The target is the nitrogenase-stabilizing/protective protein NifW from Hydrogenobacter.

Target sequence: MGILEELQRLKDAEDFFDYFGIDYDERVVKPYRLHILKKFSLYVKEIFESQKELDDEKLRIMLKEGLKKAYETFLTSNPIKERVFKVHKDTMPLRDDGKKV

Starting minibinder: QSMIEELEEFIKEARREIKDAKKKGDKKRLRKIFVALLIQQMVVSFRLAEDEDDDDDDGLSDDEKKLLERKMDEMDELMDEIVELAR

Predicted structure:
């Protein structure tokens, strides 16, 4: 049960990104931090509703992906980028948009 | 019972702290309350998932599950309120 105890120590939005080792752009996170976390909360509910086995490592992986998806929703022009991704699947547009700052 | 009573106290305290932080314009405090609510939702979600994995009738009653789900909804409403207050 280590992951829930570890998460209970987190105090701010950035702590979640740091905990999961997710690179993020502070220029996206600062204005959208609570919107990102609210979107993350919806993925969390889906994860727990779908999980019949509470394996700590599996849960960690799924929660990390949920936060990553929530963050990606709020990247600059995120609705347009998702449509472009569907049209240009051979491109790798996710690689260099994120700056650590 | 004891878990539900603890959750009700947590939500009551969160409401009080939101009211105080709103009055003071303390957006940093509001964001911390949001995180506490999010984490509490995870704890409750985990306990609900644990109970479904155990088919015994010793777990949460149907009434207790409904109460926990209502408390989840209350916490979700508080989180939405904080998003508006602390943008």
């Amino acid at each position: 049960m280590g992951i829930l105890e570890e998460l209970q120590r987190l105090k701010d939005a950035e702590d979640f990104f740091d905990y999961f080792g997710i690179d993020y752009d502070e220029r996206v996170v600062k204005p959208y931090r609570l919107h990102i976390l609210k979107k993350f909360s919806l993925y969390v509910k889906e994860i727990f509703e779908s999980q019949k086995e509470l394996d700590d490592e599996k849960l960690r992986i799924m929660l990390k992906e949920g936060l990553k998806k929530a963050y990606e929703t709020f990247l600059t022009s995120n609705p347009i980028k998702e449509r472009v991704f569907k049209v240009h699947k051979d491109t790798m547009p996710l690689r260099d948009d994120g700056k650590k700052v | 019972q004891s878990m539900i009573e603890e959750l009700e106290e947590f939500i009551k305290e969160a409401r009080r702290e939101i009211k105080d932080a709103k009055k003071k314009g303390d957006k940093k405090r509001l964001r911390k309350i949001f995180v506490a609510l999010l984490i509490q939702q995870m704890v409750v979600s985990f306990r609900l998932a644990e109970d479904e994995d155990d088919d015994d009738d010793d777990g949460l009653s149907d009434d207790e599950k409904k109460l926990l789900e209502r408390k989840m909804d209350e916490m979700d409403e508080l989180m939405d309120e904080i998003v508006e207050l602390a943008r």

All structures and changes in binding described here come from computation, not experiment.

## Mutant 1

Problem: What do I82P, V83T and R87K do to the starting binder, the initial reference?

Solution: Predicted binding is greatly reduced, and no reliable complex emerges. In the reference, Val83 in binder helix 3 rests against target Leu34 and His35, while binder Ile82 and Arg87 only graze the target. Proline may distort the helix, and polar threonine may suit that patch poorly.

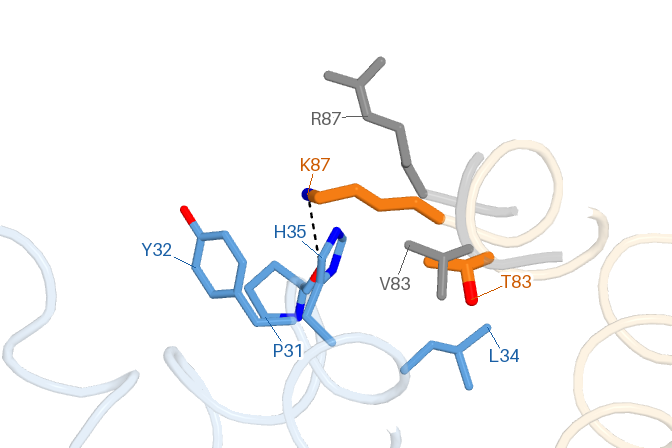
Binder edits R87K and V83T (old side chains gray, new orange) with target Pro31, Tyr32, Leu34 and His35 (blue). Throughout, dashed lines are the polar contacts of just the one model drawn; the text counts only contacts that most of the models share.

## Mutant 2

Problem: How does the binder fare with V35R and I82W?

Solution: The modelled interaction gets much weaker, leaving the binder's placement uncertain. Val35, in binder helix 2, normally nestles against target Lys11, Asp12 and Phe16. A long, charged arginine may not fit there, though the bulky tryptophan could also be responsible.

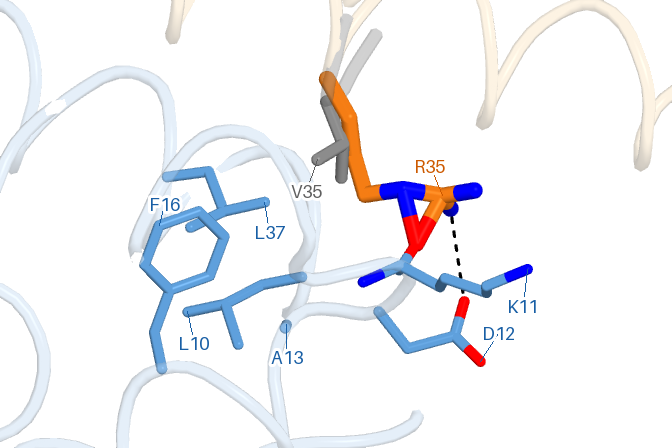
Binder edit V35R with target Lys11, Asp12 and Phe16.

## Mutant 3

Problem: What follows from I39G and D76W?

Solution: Predicted binding falls sharply, with no dependable docking. Glycine removes the side chain that meets target Leu7, Gln8 and Phe16, and tryptophan cannot make binder Asp76's salt bridges to target Lys38 and Lys45. Either loss might be enough.

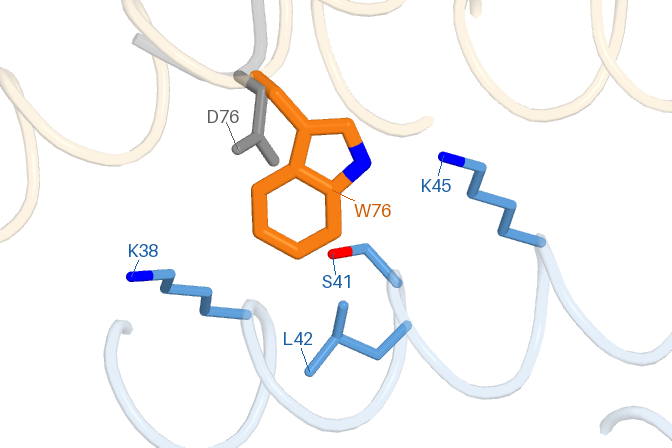
Binder edit D76W with target Lys38, Ser41 and Lys45.

## Mutant 4

Problem: What is the effect of K32R with D53A?

Solution: The modelled interaction is far weaker, and its geometry is unresolved. In the reference, binder Lys32 only brushes target Lys11 and Asp12, as binder Asp53 does target Lys52. Such faint contacts do not explain the result.

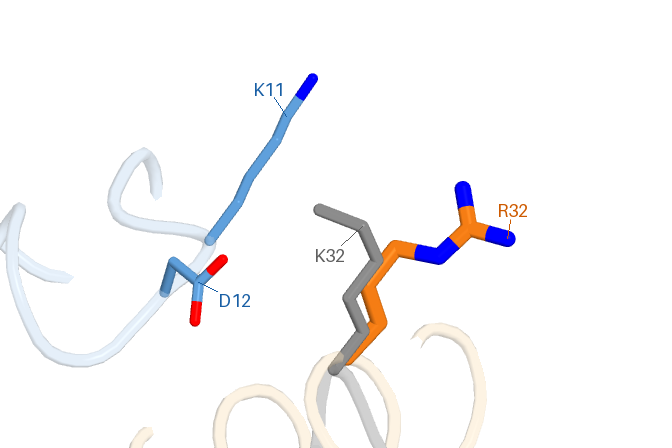
Binder edit K32R, overlaid on the reference, with target Lys11 and Asp12.

## Mutant 5

Problem: What happens with V43F and V83I?

Solution: Predicted binding is improved, and this mutant becomes the reference. Binder Val43 hardly reached target Gln8, whereas phenylalanine lies against both Leu4 and Gln8. Binder Ile83 keeps target Leu34 and His35 and adds Lys38. Larger nonpolar side chains probably fill the interface better, though neither edit is tested alone. Elsewhere, binder Arg31 gains a salt bridge to target Asp12, and binder Glu50 leaves target Leu54.

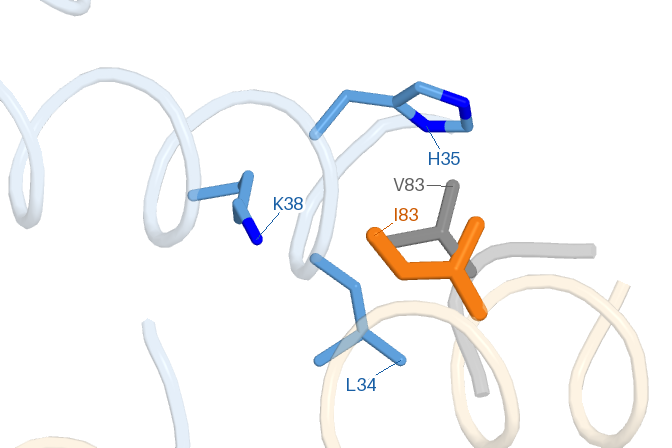
Binder edit V83I with target Leu34, His35 and Lys38.

## Mutant 6

Problem: How does the new reference respond to F34Y, L38F and A86S?

Solution: Predicted binding drops steeply, and no convincing complex forms. Binder Leu38 sits among target Phe16, Leu37, Phe40 and Ser41, where a ring may be too bulky. Tyrosine also adds a hydroxyl where binder Phe34 meets target Leu34 and Leu37. Binder Ala86 has little contact to lose.

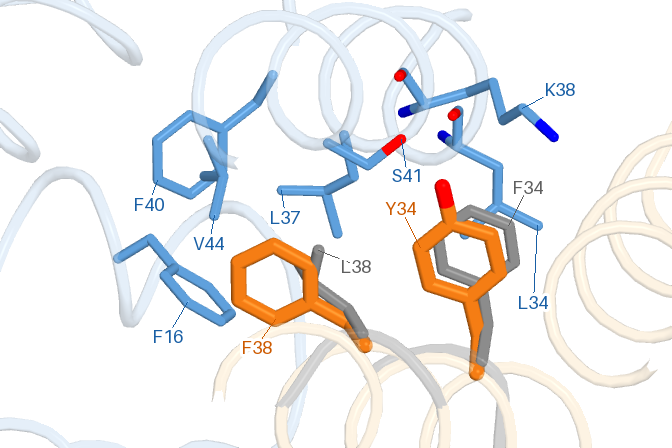
Binder edits L38F and F34Y, overlaid on the reference, with target Phe16, Leu34, Leu37 and Phe40.

## Mutant 7

Problem: What comes of pairing F34L with F43Q?

Solution: The modelled interaction gets much weaker. Binder Leu34 keeps target Leu34 and Leu37 but misses Lys38, while binder Gln43 loses target Leu4 and only skims Gln8. The lost nonpolar contact apparently outweighs new contacts from binder Met79 to target Lys38 and Ser41.

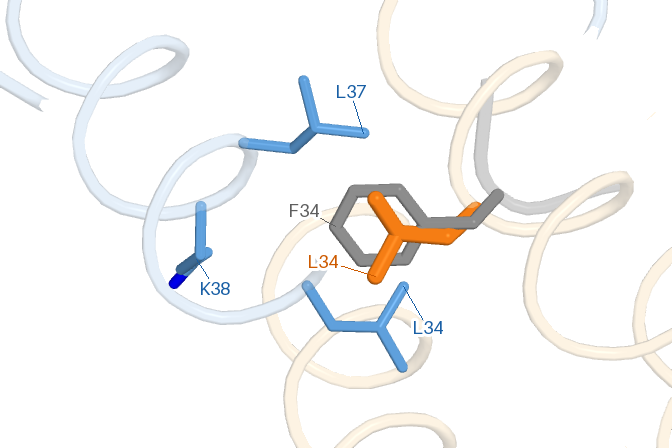
Binder edit F34L with target Leu34, Leu37 and Lys38.

## Mutant 8

Problem: What do R31H, D80T and I82E do together?

Solution: They greatly reduce predicted binding. Binder His31 hydrogen-bonds to target Arg33, and binder Glu82 leans on target Leu34. However, the salt bridges from binder positions 31, 80 and 76 to target Asp12, Lys38 and Lys45, respectively, disappear, which suggests that charge pairing matters here.

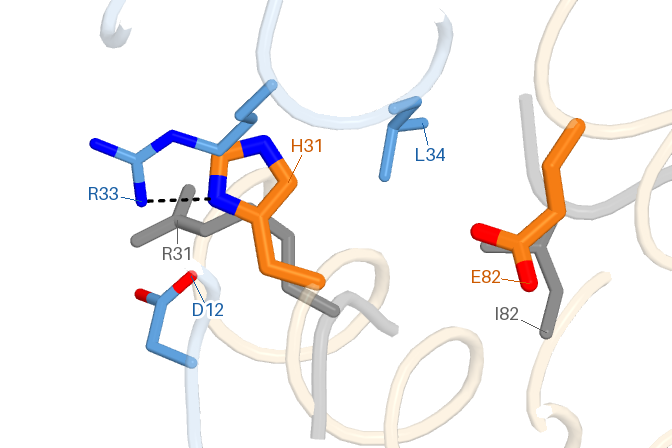
Binder edits R31H and I82E with target Asp12, Arg33 and Leu34.

## Mutant 9

Problem: How does L38F combined with F46M fare?

Solution: Predicted binding is much reduced, with no trustworthy placement. Methionine replaces a ring that touched target Leu4 and Phe48. Since mutant 6 shares L38F, crowding at binder position 38 is a plausible, though unisolated, cause.

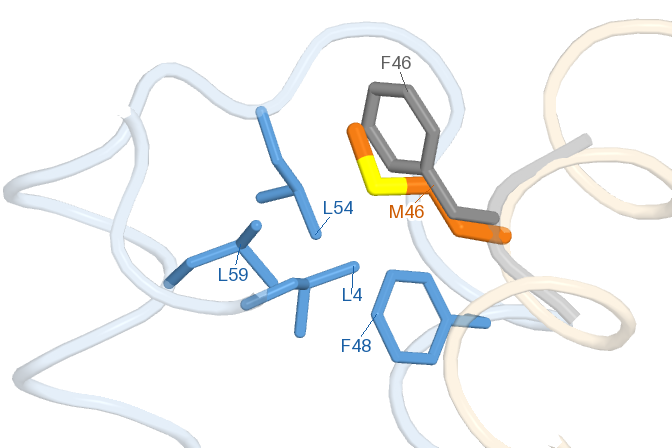
Binder edit F46M, overlaid on the reference, with target Leu4 and Phe48.

## Mutant 10

Problem: What results from L38H and F43W?

Solution: The modelled interaction weakens markedly, and the binder docks differently. Its His38 hydrogen-bonds to the backbone of target Leu7, abandoning Leu37 and Phe40, while its Trp43 lies on target Leu34 instead of Leu4 and Gln8. The original fit may not accommodate a buried polar ring at position 38 or a larger one at 43.

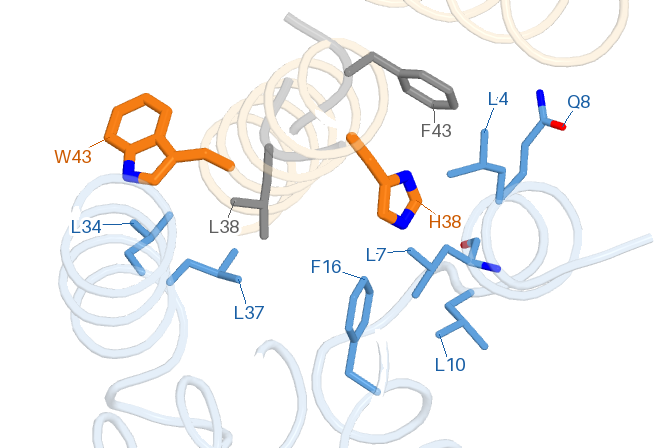
Binder edits L38H and F43W with target Leu7, Gln8, Phe16 and Leu34.

## Mutant 11

Problem: Do K32D and D76Q change predicted binding?

Solution: It is greatly reduced, and the complex becomes uncertain. Binder Lys32 lay against target Lys11, and an aspartate there might be repelled by nearby target Asp12. Neutral glutamine also gives up the charge pairing with target Lys38 and Lys45.

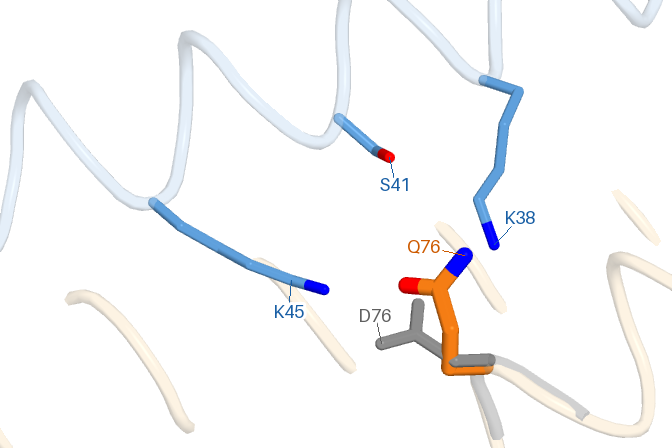
Binder edit D76Q, overlaid on the reference, with target Lys38, Ser41 and Lys45.

## Mutant 12

Problem: Where do R31K, Q41Y and F46N lead?

Solution: The modelled interaction gets far weaker, and the binder relocates. Its Lys31 pairs with target Asp56 instead of Asp12, its Asn46 hydrogen-bonds to target Arg33, and its Tyr41 finds no lasting partner. Polar asparagine is probably a poor match for the original neighbors, target Leu4 and Phe48.

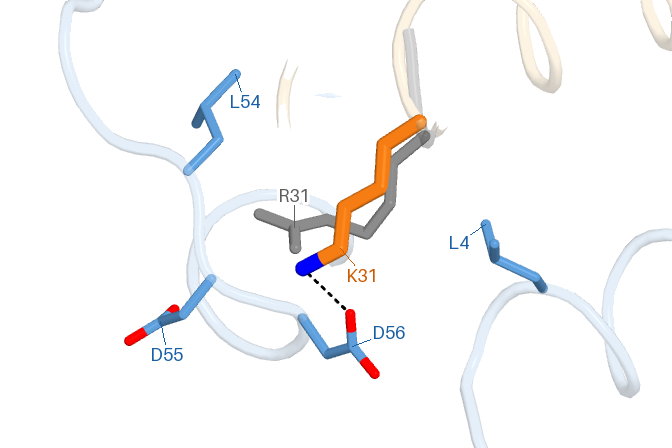
Binder edit R31K, with the designs superimposed, beside target Leu54, Asp55 and Asp56.

## Mutant 13

Problem: What about F43H with D80Q?

Solution: Predicted binding is sharply reduced. In an altered arrangement, binder His43 only grazes target Leu34, Leu37 and Ser41, and binder Gln80 scarcely reaches target Gln8. Losing both a nonpolar partner for target Leu4 and an acid for target Lys38 may unseat the binder.

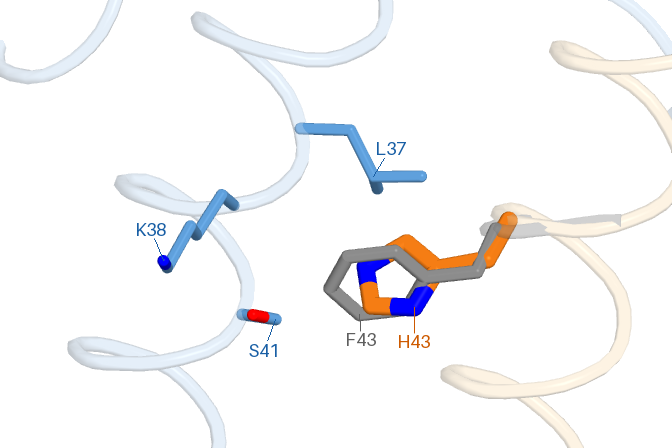
Binder edit F43H, with the designs superimposed, beside target Leu37, Lys38 and Ser41.

## Mutant 14

Problem: How does a mutant with F34M, F46L and D53N compare?

Solution: The modelled interaction gets stronger, making this the reference. Binder Met34 retains target Leu34, Leu37 and Lys38, the last of which leucine missed, and binder Leu46 retains target Leu4 and Phe48. Neither position seems to need a ring. Binder Asn53 hydrogen-bonds to the backbone of target Lys52, and binder Met79 and Ile82 gain contacts too. Any of these changes may contribute.

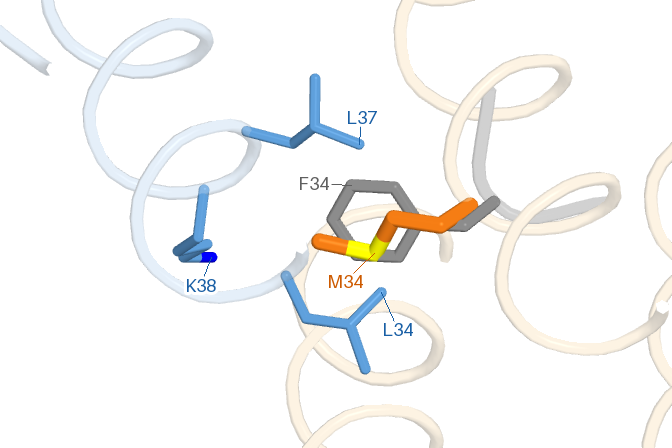
Binder edit F34M with target Leu34, Leu37 and Lys38.

## Mutant 15

Problem: What is the effect of D76E and D80E?

Solution: Predicted binding is greatly reduced. The binder sits differently, and neither glutamate holds a stable contact, so the aspartates' salt bridges to target Lys38 and Lys45 are gone. Because the charge is the same, side-chain length appears to matter.

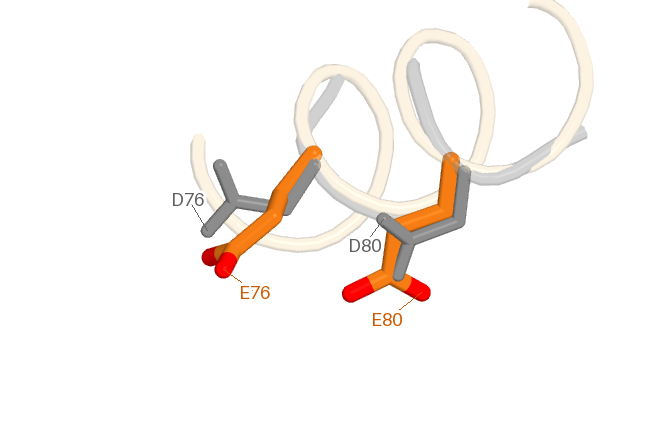
Binder edits D76E and D80E, with the designs superimposed.

## Mutant 16

Problem: What happens with S45L and A49Y?

Solution: Predicted binding improves, and both edits are kept. Binder Ser45 touched target Phe48, and leucine extends to Val44 and Lys45 as well. Binder Ala49 hardly met the target, but tyrosine lies against its Phe48, Lys52 and Leu54 and hydrogen-bonds to the backbone of its Lys52, Glu53 and Leu54. The larger side chains likely fill unused space beside this loop.

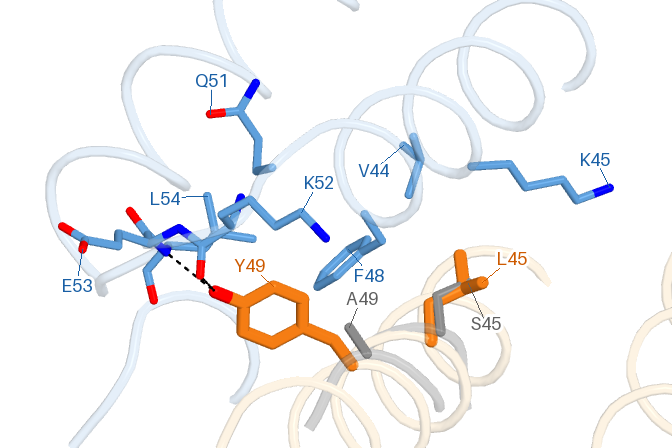
Binder edits A49Y and S45L with target Val44, Lys45, Phe48, Lys52, Glu53 and Leu54.

## What the target wants

Mutant 16 is the best design overall, with far stronger predicted binding than the start. It carries F34M, V43F, S45L, F46L, A49Y, D53N and V83I.

Final sequence: QSMIEELEEFIKEARREIKDAKKKGDKKRLRKIMVALLIQQMFVLLRLYEDENDDDDDGLSDDEKKLLERKMDEMDELMDEIIELAR

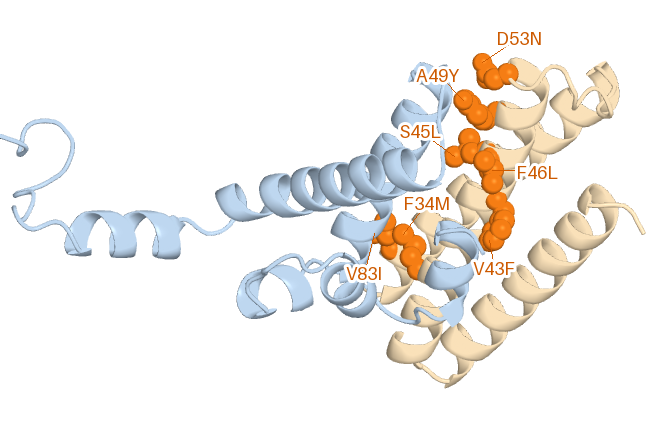
The final complex, with the target pale blue, the binder pale orange and side chains changed from the start as orange spheres.

The predictions favor a nonpolar face on binder helix 2. Its Met34, Val35, Leu38, Ile39 and Met42 cover the surface around target Phe16, Leu37 and Phe40, and its Phe43, Leu45 and Leu46 continue the contact to target Leu4 and Phe48. Binder Tyr49 adds a ring and hydrogen bonds at the target's loop, while Ile83 on binder helix 3 supplies nonpolar bulk against target Leu34 and His35.

Around this face, the predictions favor matched charges: binder Arg31 for target Asp12, and short aspartates at binder positions 76 and 80 for target Lys38 and Lys45. They disfavor binders with those acids neutralized or lengthened, rings at 38, arginine at 35, glycine at 39, proline at 82, tryptophan at 43, or polar side chains at 43, 46 and 83. Because every mutant combines edits, these single-position preferences remain inferences.